Mutations in a minibinder designed against an ABM domain-containing protein

The starting design is a 92-residue helical minibinder that lies across helices and strands of its target, an ABM domain-containing protein from Bacillales. All complexes described here are models, and all binding outcomes are predicted from them rather than measured.

Target sequence: MSQFSLFGKFTVEEENRDLLADILLEAAESMKEQEACEVYIVSVSESEADAVYVYETWRDEEAHQASLSLEVTQKLISRAKPIITGMERIQSLKTLGGKGV

Starting design: DEEDEEDERGLAYVLWHFLDLSYEITKAGKEFERHGGSPRIAELLRRLQELVEEFRRGWRENNEEELRRLMEALAELFEELREALEEEERRQ

This is the structural model for those sequences.
Amino acid sequence: MSQFSLFGKFTVEEENRDLLADILLEAAESMKEQEACEVYIVSVSESEADAVYVYETWRDEEAHQASLSLEVTQKLISRAKPIITGMERIQSLKTLGGKGV
Amino acid sequence: DEEDEEDERGLAYVLWHFLDLSYEITKAGKEFERHGGSPRIAELLRRLQELVEEFRRGWRENNEEELRRLMEALAELFEELREALEEEERRQ
């Protein structure tokens, strides 16, 4: 019934925002093959040239934790680490349902 | 320990665990600001926030060994906070 969602923010130097977004979109594409991942959305704001946001929904918290062992997740972090200047979990959520989930 | 399963999962695990802990520390800090608590809880929160900022600095400095050390320190100190909060709850 309920699912596990995460909303997070990564900061970068402005010249690296689009690069980070592209790296995260590649990860999002890979998540299409992960049954336990229901939503993986990468967003930017026109008012923040130094930030990329990620919203994820997983079947449960255990499924998200298992994803940290995936090769794609580890390669994502390896590629992103040099350009990320900050990170924050904005919210951890119990997703009750809705369109798209 | 040279290599074990958690070191191979490596930086992704460290990062996401940090995000979990820093989020919980922020929530505990907001709760303390709204409702107060013991001087021990205040001191634990202060030390935890200092470690959170050290982790972010270590990330920017690309110091993996320091990040792992800081994550262990954060986890240990957060366990102390959890115990202190539970103890205070039982006394109320």

The binder's first helix runs from the target's helices, at His64, Leu68, Ile77 and Lys81, to a strand spanning Met87 to Ser92. Its second helix meets the target around Lys81, Ile84, Thr85 and Met87. Each variant is made from the best design so far and compared with it, and all mutations are in the binder.

The first variant combines D20Q and Y23G. Binder Asp20 forms a salt bridge with target Arg89, though it also lies near the like charge of target Glu61. Binder Tyr23 rests along target residues Arg89 to Ser92, hydrogen bonding to Gln91 and the Ser92 backbone. The variant is a far poorer predicted binder and cannot be placed reliably on the target. Removing both a charge pair and a broad aromatic surface probably leaves this end of the helix unsecured.

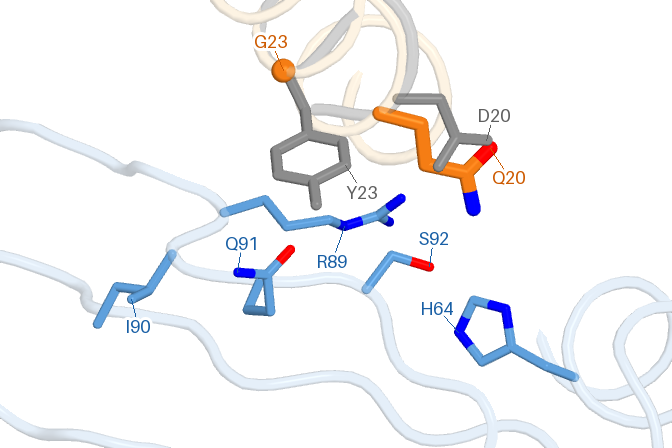
Y23G and D20Q overlaid on the earlier pose near target Arg89 to Ser92, with old side chains gray, new ones orange and target residues blue. Throughout, dashed lines are the polar contacts of just the one model drawn; a bond that most other predictions lack is treated as absent in the text.

D20Q is next paired with R9T, which changes a binder loop residue that only grazes target Ser69 and Gln74. This variant ranks far lower. Thr9 remains marginal, Gln20 merely brushes target Arg89, and binder Tyr23 loses its bond to the target Ser92 backbone. The lost salt bridge is a likely cause, although D20Q is never tested alone.

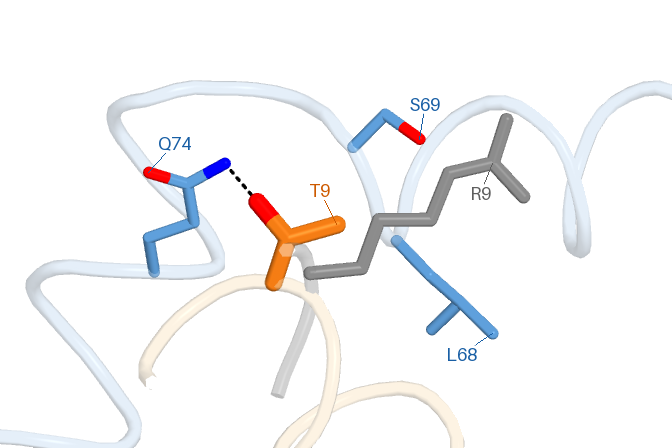
R9T with target Leu68, Ser69 and Gln74.

A12F and L19R alter the first helix. Binder Ala12 lightly touches target Leu68, Thr73 and Ile77, while Leu19 lies against target Met87, Glu88 and Arg89. The predicted effect is strongly negative, and no dependable binding arrangement emerges. Phenylalanine may be too bulky for the space, and arginine would bring positive charge into a nonpolar contact beside target Arg89.

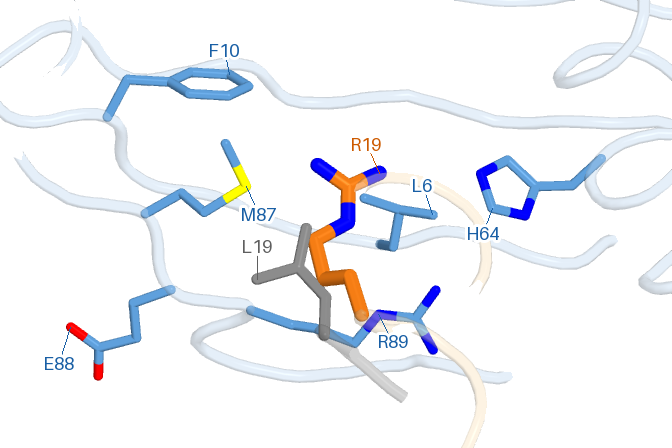
L19R with target Phe10, Met87, Glu88 and Arg89.

Y13K and W16N replace two aromatic binder residues. Both Tyr13 and Trp16 contact target Leu68, and Trp16 also meets target His64. The variant is a much better predicted binder and becomes the best design so far, so both mutations are carried forward. The new side chains keep contact with Leu68, while Lys13 hydrogen bonds to target Ser69 and Asn16 to target Arg89. Binder Trp59 also gains a bond to the target Lys81 backbone. Slimmer side chains with polar tips seem to suit a leucine bordered by polar groups, though the two contributions cannot be separated.

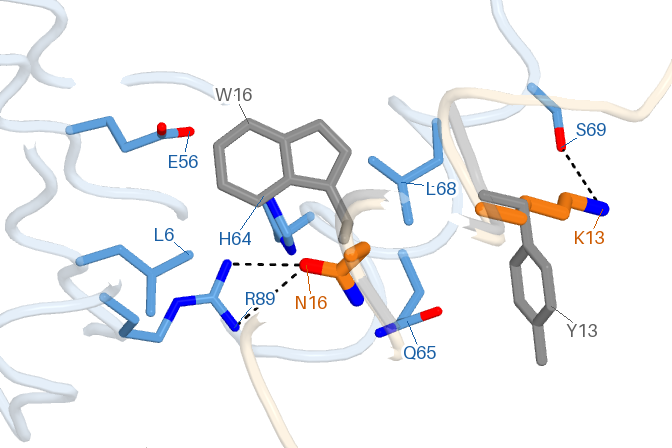
W16N and Y13K with target His64, Leu68, Ser69 and Arg89.

E8Y changes a binder loop residue with no lasting target contact, and the accompanying F18L shrinks a side chain that leans on target Met87. Together they are predicted to impair binding severely, leaving the binder's placement uncertain. Aromatic rings pair well with methionine, and leucine may not reach far enough to substitute.

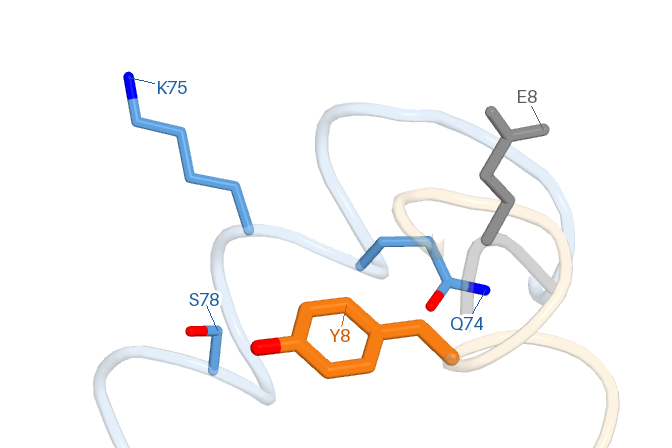
E8Y overlaid on the earlier pose near target Gln74, Lys75 and Ser78.

In the variant with E8R and L19E, the uninvolved binder Glu8 changes along with Leu19, which covers target Met87 to Arg89. It ranks much lower and yields no trustworthy complex. Glutamate might in principle pair with target Arg89, but it would also sit near target Glu88 and give up hydrophobic contact.

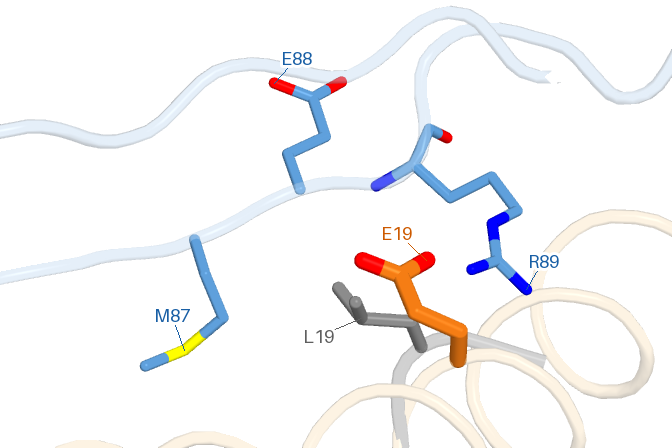
L19E overlaid on the earlier pose near target Met87, Glu88 and Arg89.

Y23G and E24I remove the binder tyrosine lying along target Arg89 to Ser92 and replace its neighbor, which has no regular target partner. The predicted effect is large and negative, and the models do not settle on a position. Glycine offers neither the ring nor its hydrogen bonding, and it tends to destabilize helices, so it is the likelier cause.

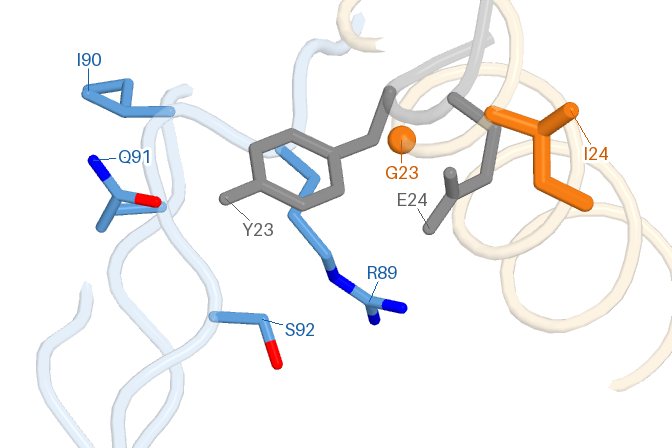
Y23G and E24I overlaid on the earlier pose near target Arg89 to Ser92.

A12S and N16H change binder Ala12, which skims target Leu68, Thr73, Gln74 and Ile77, and Asn16, which touches target Leu68 and bonds to Arg89. This is a much poorer predicted binder, with no reliable docking. Histidine may not reproduce the geometry of the asparagine bond, and serine would add a hydroxyl near nonpolar side chains.

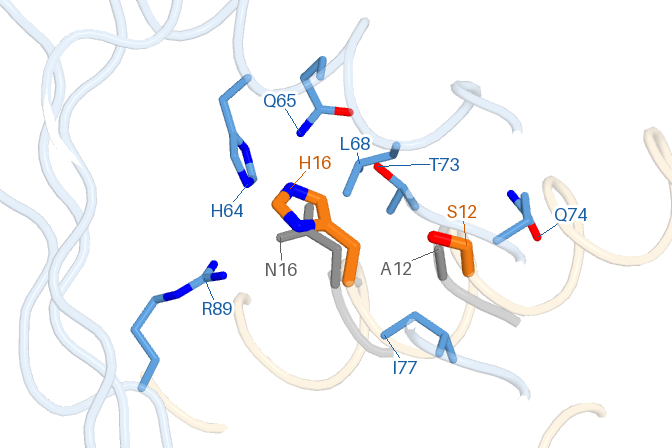
N16H and A12S overlaid on the earlier pose near target Leu68, Ile77 and Arg89.

L11V and L15P replace two binder leucines, Leu11 against target Ile77 and Lys81, and Leu15 against target Met87. Predicted binding is greatly impaired, and the arrangement of the complex is unresolved. Proline probably disrupts the main binding helix, while valine shortens the reach toward the target.

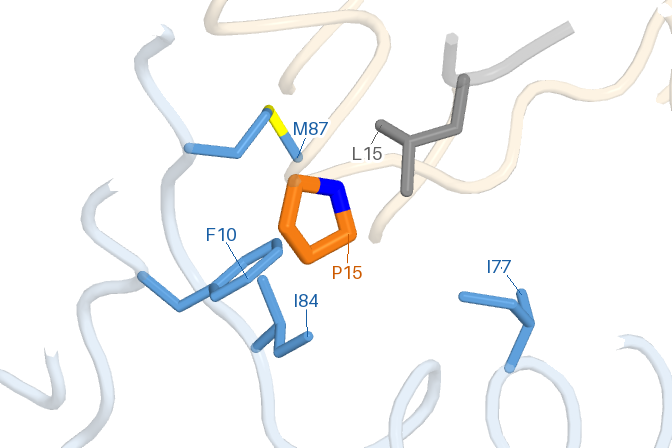
L15P overlaid on the earlier pose near target Phe10, Ile77, Ile84 and Met87.

K13Q and R60D each remove a positive charge. Binder Lys13 contacts target Leu68 and bonds to Ser69, and binder Arg60 lies on target Thr85 and bonds to its backbone. The variant ranks far lower and lacks a credible placement. Aspartate is short and cannot donate a hydrogen bond as arginine does, which may explain the result, although glutamine could also fit less well than lysine.

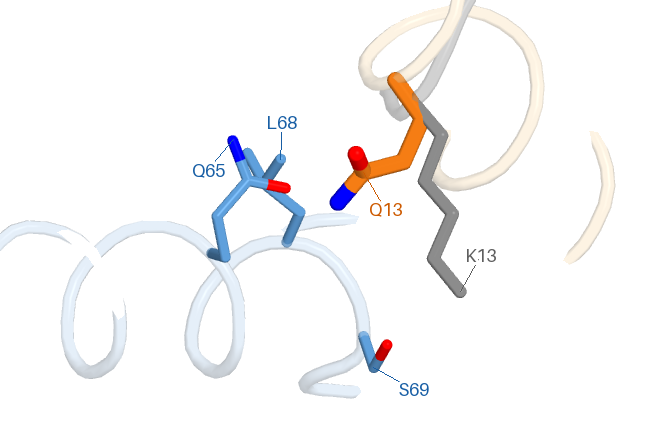
K13Q overlaid on the earlier pose near target Gln65, Leu68 and Ser69.

R9K is combined with R56A. Binder Arg9 now has no consistent target contact, whereas Arg56, in the second helix, hydrogen bonds to the backbone of target Met87. The predicted effect is strongly negative. Neither new residue engages the target. Since R9K is a conservative change outside the interface, the lost backbone bond is the more plausible reason.

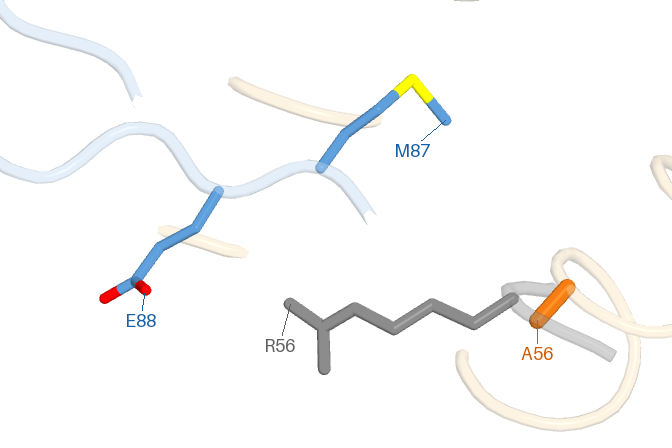
R56A with target Met87 and Glu88.

L11M and L19N alter the binder leucines that meet target Ile77 and Lys81 and target Met87 to Arg89, respectively. The result is a far poorer predicted binder whose position is uncertain. Methionine remains hydrophobic, but the small, polar asparagine probably covers the strand poorly.

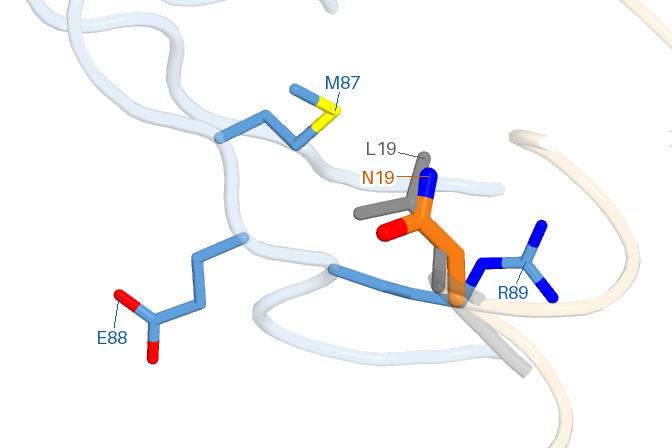
L19N with target Met87, Glu88 and Arg89.

L11M also appears with L19Y, changing the same two leucine contacts on the target's helix and strand. This pair ranks much lower too, again without a well-defined complex. Tyrosine may be too large, suggesting that position 19 is sensitive to shape as well as polarity, but the shared L11M could contribute in both variants.

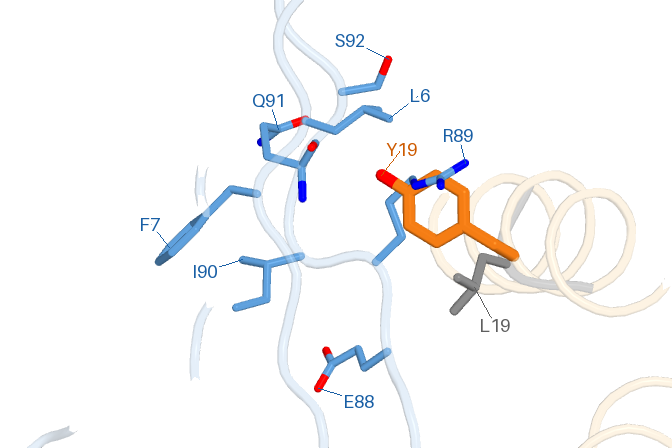
L19Y overlaid on the earlier pose near target Leu6, Phe7 and Glu88 to Ser92.

F18L and R56Y both concern target Met87, which binder Phe18 touches and whose backbone binder Arg56 bonds to. They are predicted to impair binding greatly, and no dependable arrangement is found. A smaller side chain at 18 and a rigid ring at 56 may undo both interactions at once.

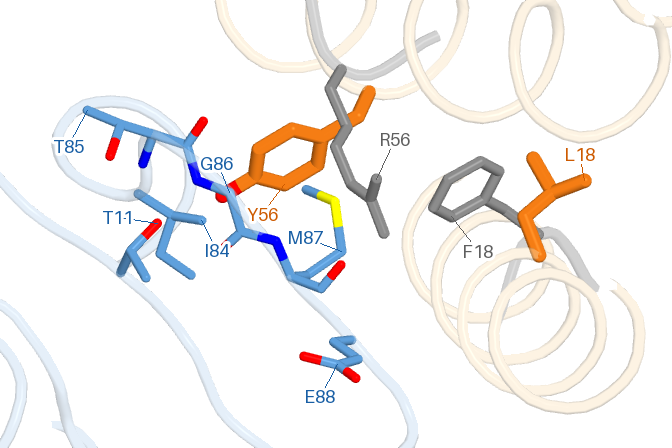
R56Y and F18L overlaid on the earlier pose near target Ile84 to Glu88.

E5P and T26R change binder positions without lasting target contacts, one in the N-terminal loop and one in the first helix. The variant ranks higher, and both mutations are carried forward in the new best design so far. Pro5 stays clear of the target, while Arg26 forms a salt bridge with target Glu88 and hydrogen bonds to the backbone of target Arg89 and Ile90. Arginine's length and multiple donors appear well suited to this strand edge. It probably explains the gain, though an effect of proline is not excluded.

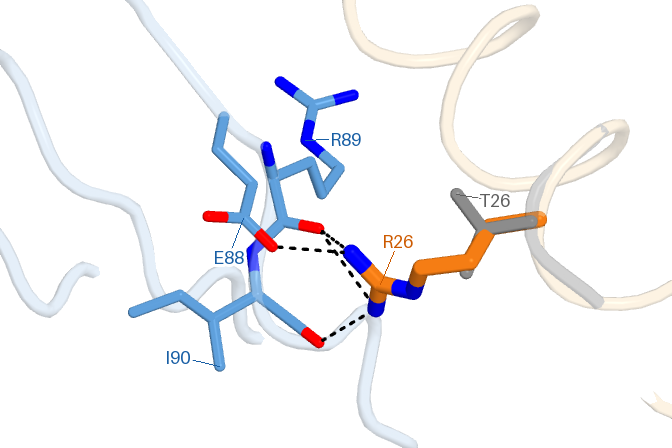
T26R with target Glu88, Arg89 and Ile90.

S22T and K30E replace two more first-helix residues that have no regular partner on the target. Predicted binding is essentially unchanged, and the mutations are not kept. Neither new side chain engages the target, consistent with the neutral result, although binder Arg60 picks up contact with target Pro82.

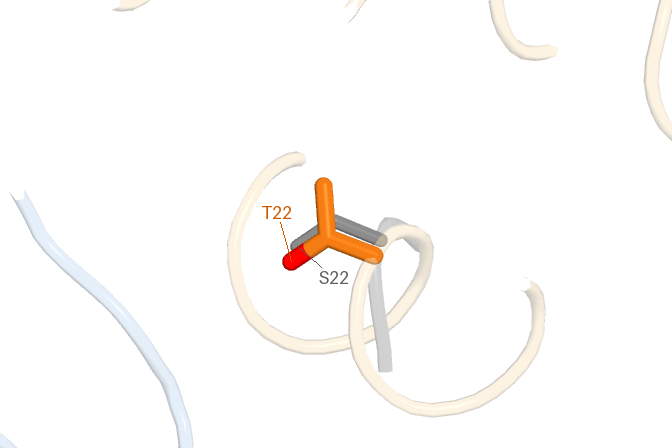
S22T, with no target residue close enough to be drawn.

E8L and Y23G change the free binder Glu8 and the tyrosine spanning target Arg89 to Ser92. The predicted effect is strongly negative. Leu8 reaches target Gln74, but Gly23 contacts nothing steadily, and binder Leu11 loses target Ile77. Y23G has now accompanied large predicted losses with three different partners, which points to the tyrosine as an anchor.

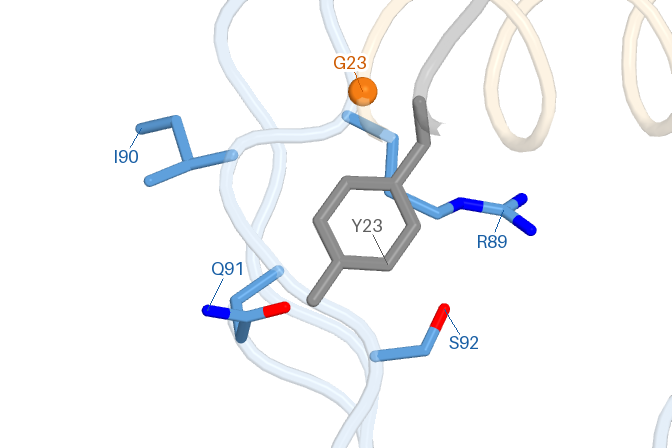
Y23G with target Arg89, Ile90, Gln91 and Ser92.

E8L is also paired with R56M, which replaces the binder arginine bonded to the target Met87 backbone. The variant is a poorer predicted binder, though by less than the other arginine replacements at 56. Leu8 touches target Gln74 and Ser78, Met56 lies on target Gly86 and Met87, and binder Arg9 and Ala12 gain contact with target Ser69 and Leu68. However, binder Leu11 loses target Ile77, Phe18 loses target Met87, and Arg26 loses its bond to the target Ile90 backbone. Methionine may partly replace arginine's long chain, but not its hydrogen bond.

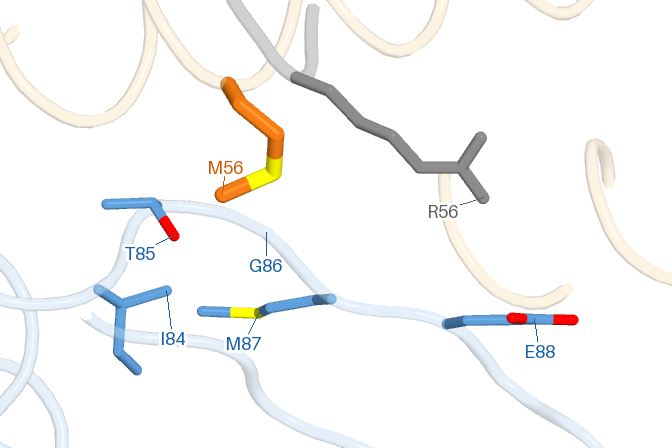
R56M with target Ile84 to Glu88.

F18L and R56N change the binder's ring contact and backbone bond with target Met87. The variant ranks far lower. Leu18 no longer holds the target, Asn56 only brushes target Thr85 and Met87, and binder Leu15 also loses Met87. Binder Glu8 and Arg9 gain contacts with target Gln74 and Ser69, evidently without compensating. Both replacements seem too short to maintain the cluster around the methionine.

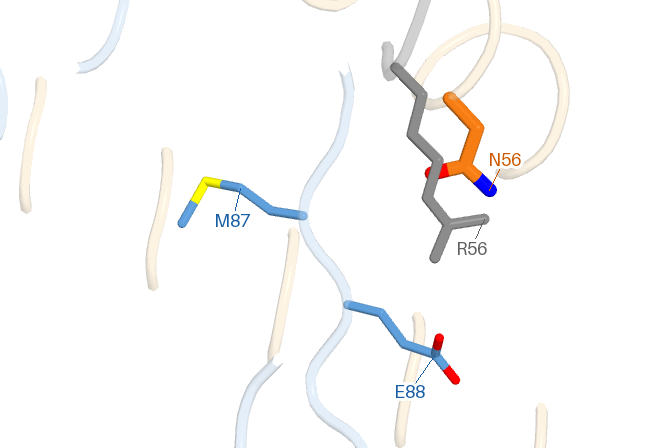
R56N with target Met87 and Glu88.

The best design overall carries E5P, Y13K, W16N and T26R. It is a far better predicted binder than the starting design, and its interface is modeled with confidence.

Final design: DEEDPEDERGLAKVLNHFLDLSYEIRKAGKEFERHGGSPRIAELLRRLQELVEEFRRGWRENNEEELRRLMEALAELFEELREALEEEERRQ

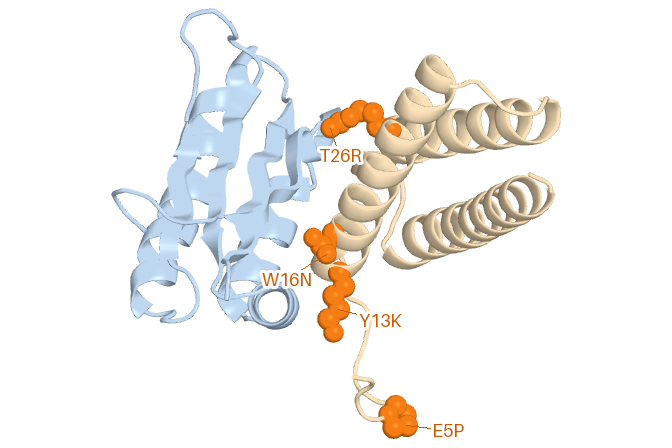
The final complex, with the target pale blue, the binder pale orange and side chains that differ from the start as orange spheres.

The predictions favor a hydrophobic center, with binder Leu15, Phe18, Leu19 and Trp59 gathered around target Met87, and Leu11 against target Ile77 and Lys81. Along the target strand they favor polar partners that reach their marks: binder Arg56 for the Met87 backbone, Arg26 for Glu88 and the adjoining backbone, Asn16 and Asp20 for Arg89, and Tyr23 for Arg89 to Ser92. Near target Leu68 and Ser69, lysine and asparagine at binder positions 13 and 16 are together preferred to aromatics. In the final model, binder Arg60 adds a salt bridge with target Glu13, and Trp59, Arg60 and Asn62 hydrogen bond around target Lys81.

Because the mutations come in pairs, individual preferences remain inferences. With that caution, the predictions argue against charged, polar or larger residues at binder position 19, a smaller residue at 18, glycine or proline at the first helix's contact positions, and loss of Asp20, Arg56 or Arg60. Extra contacts from the N-terminal loop do not appear to make up for losses along the target strand.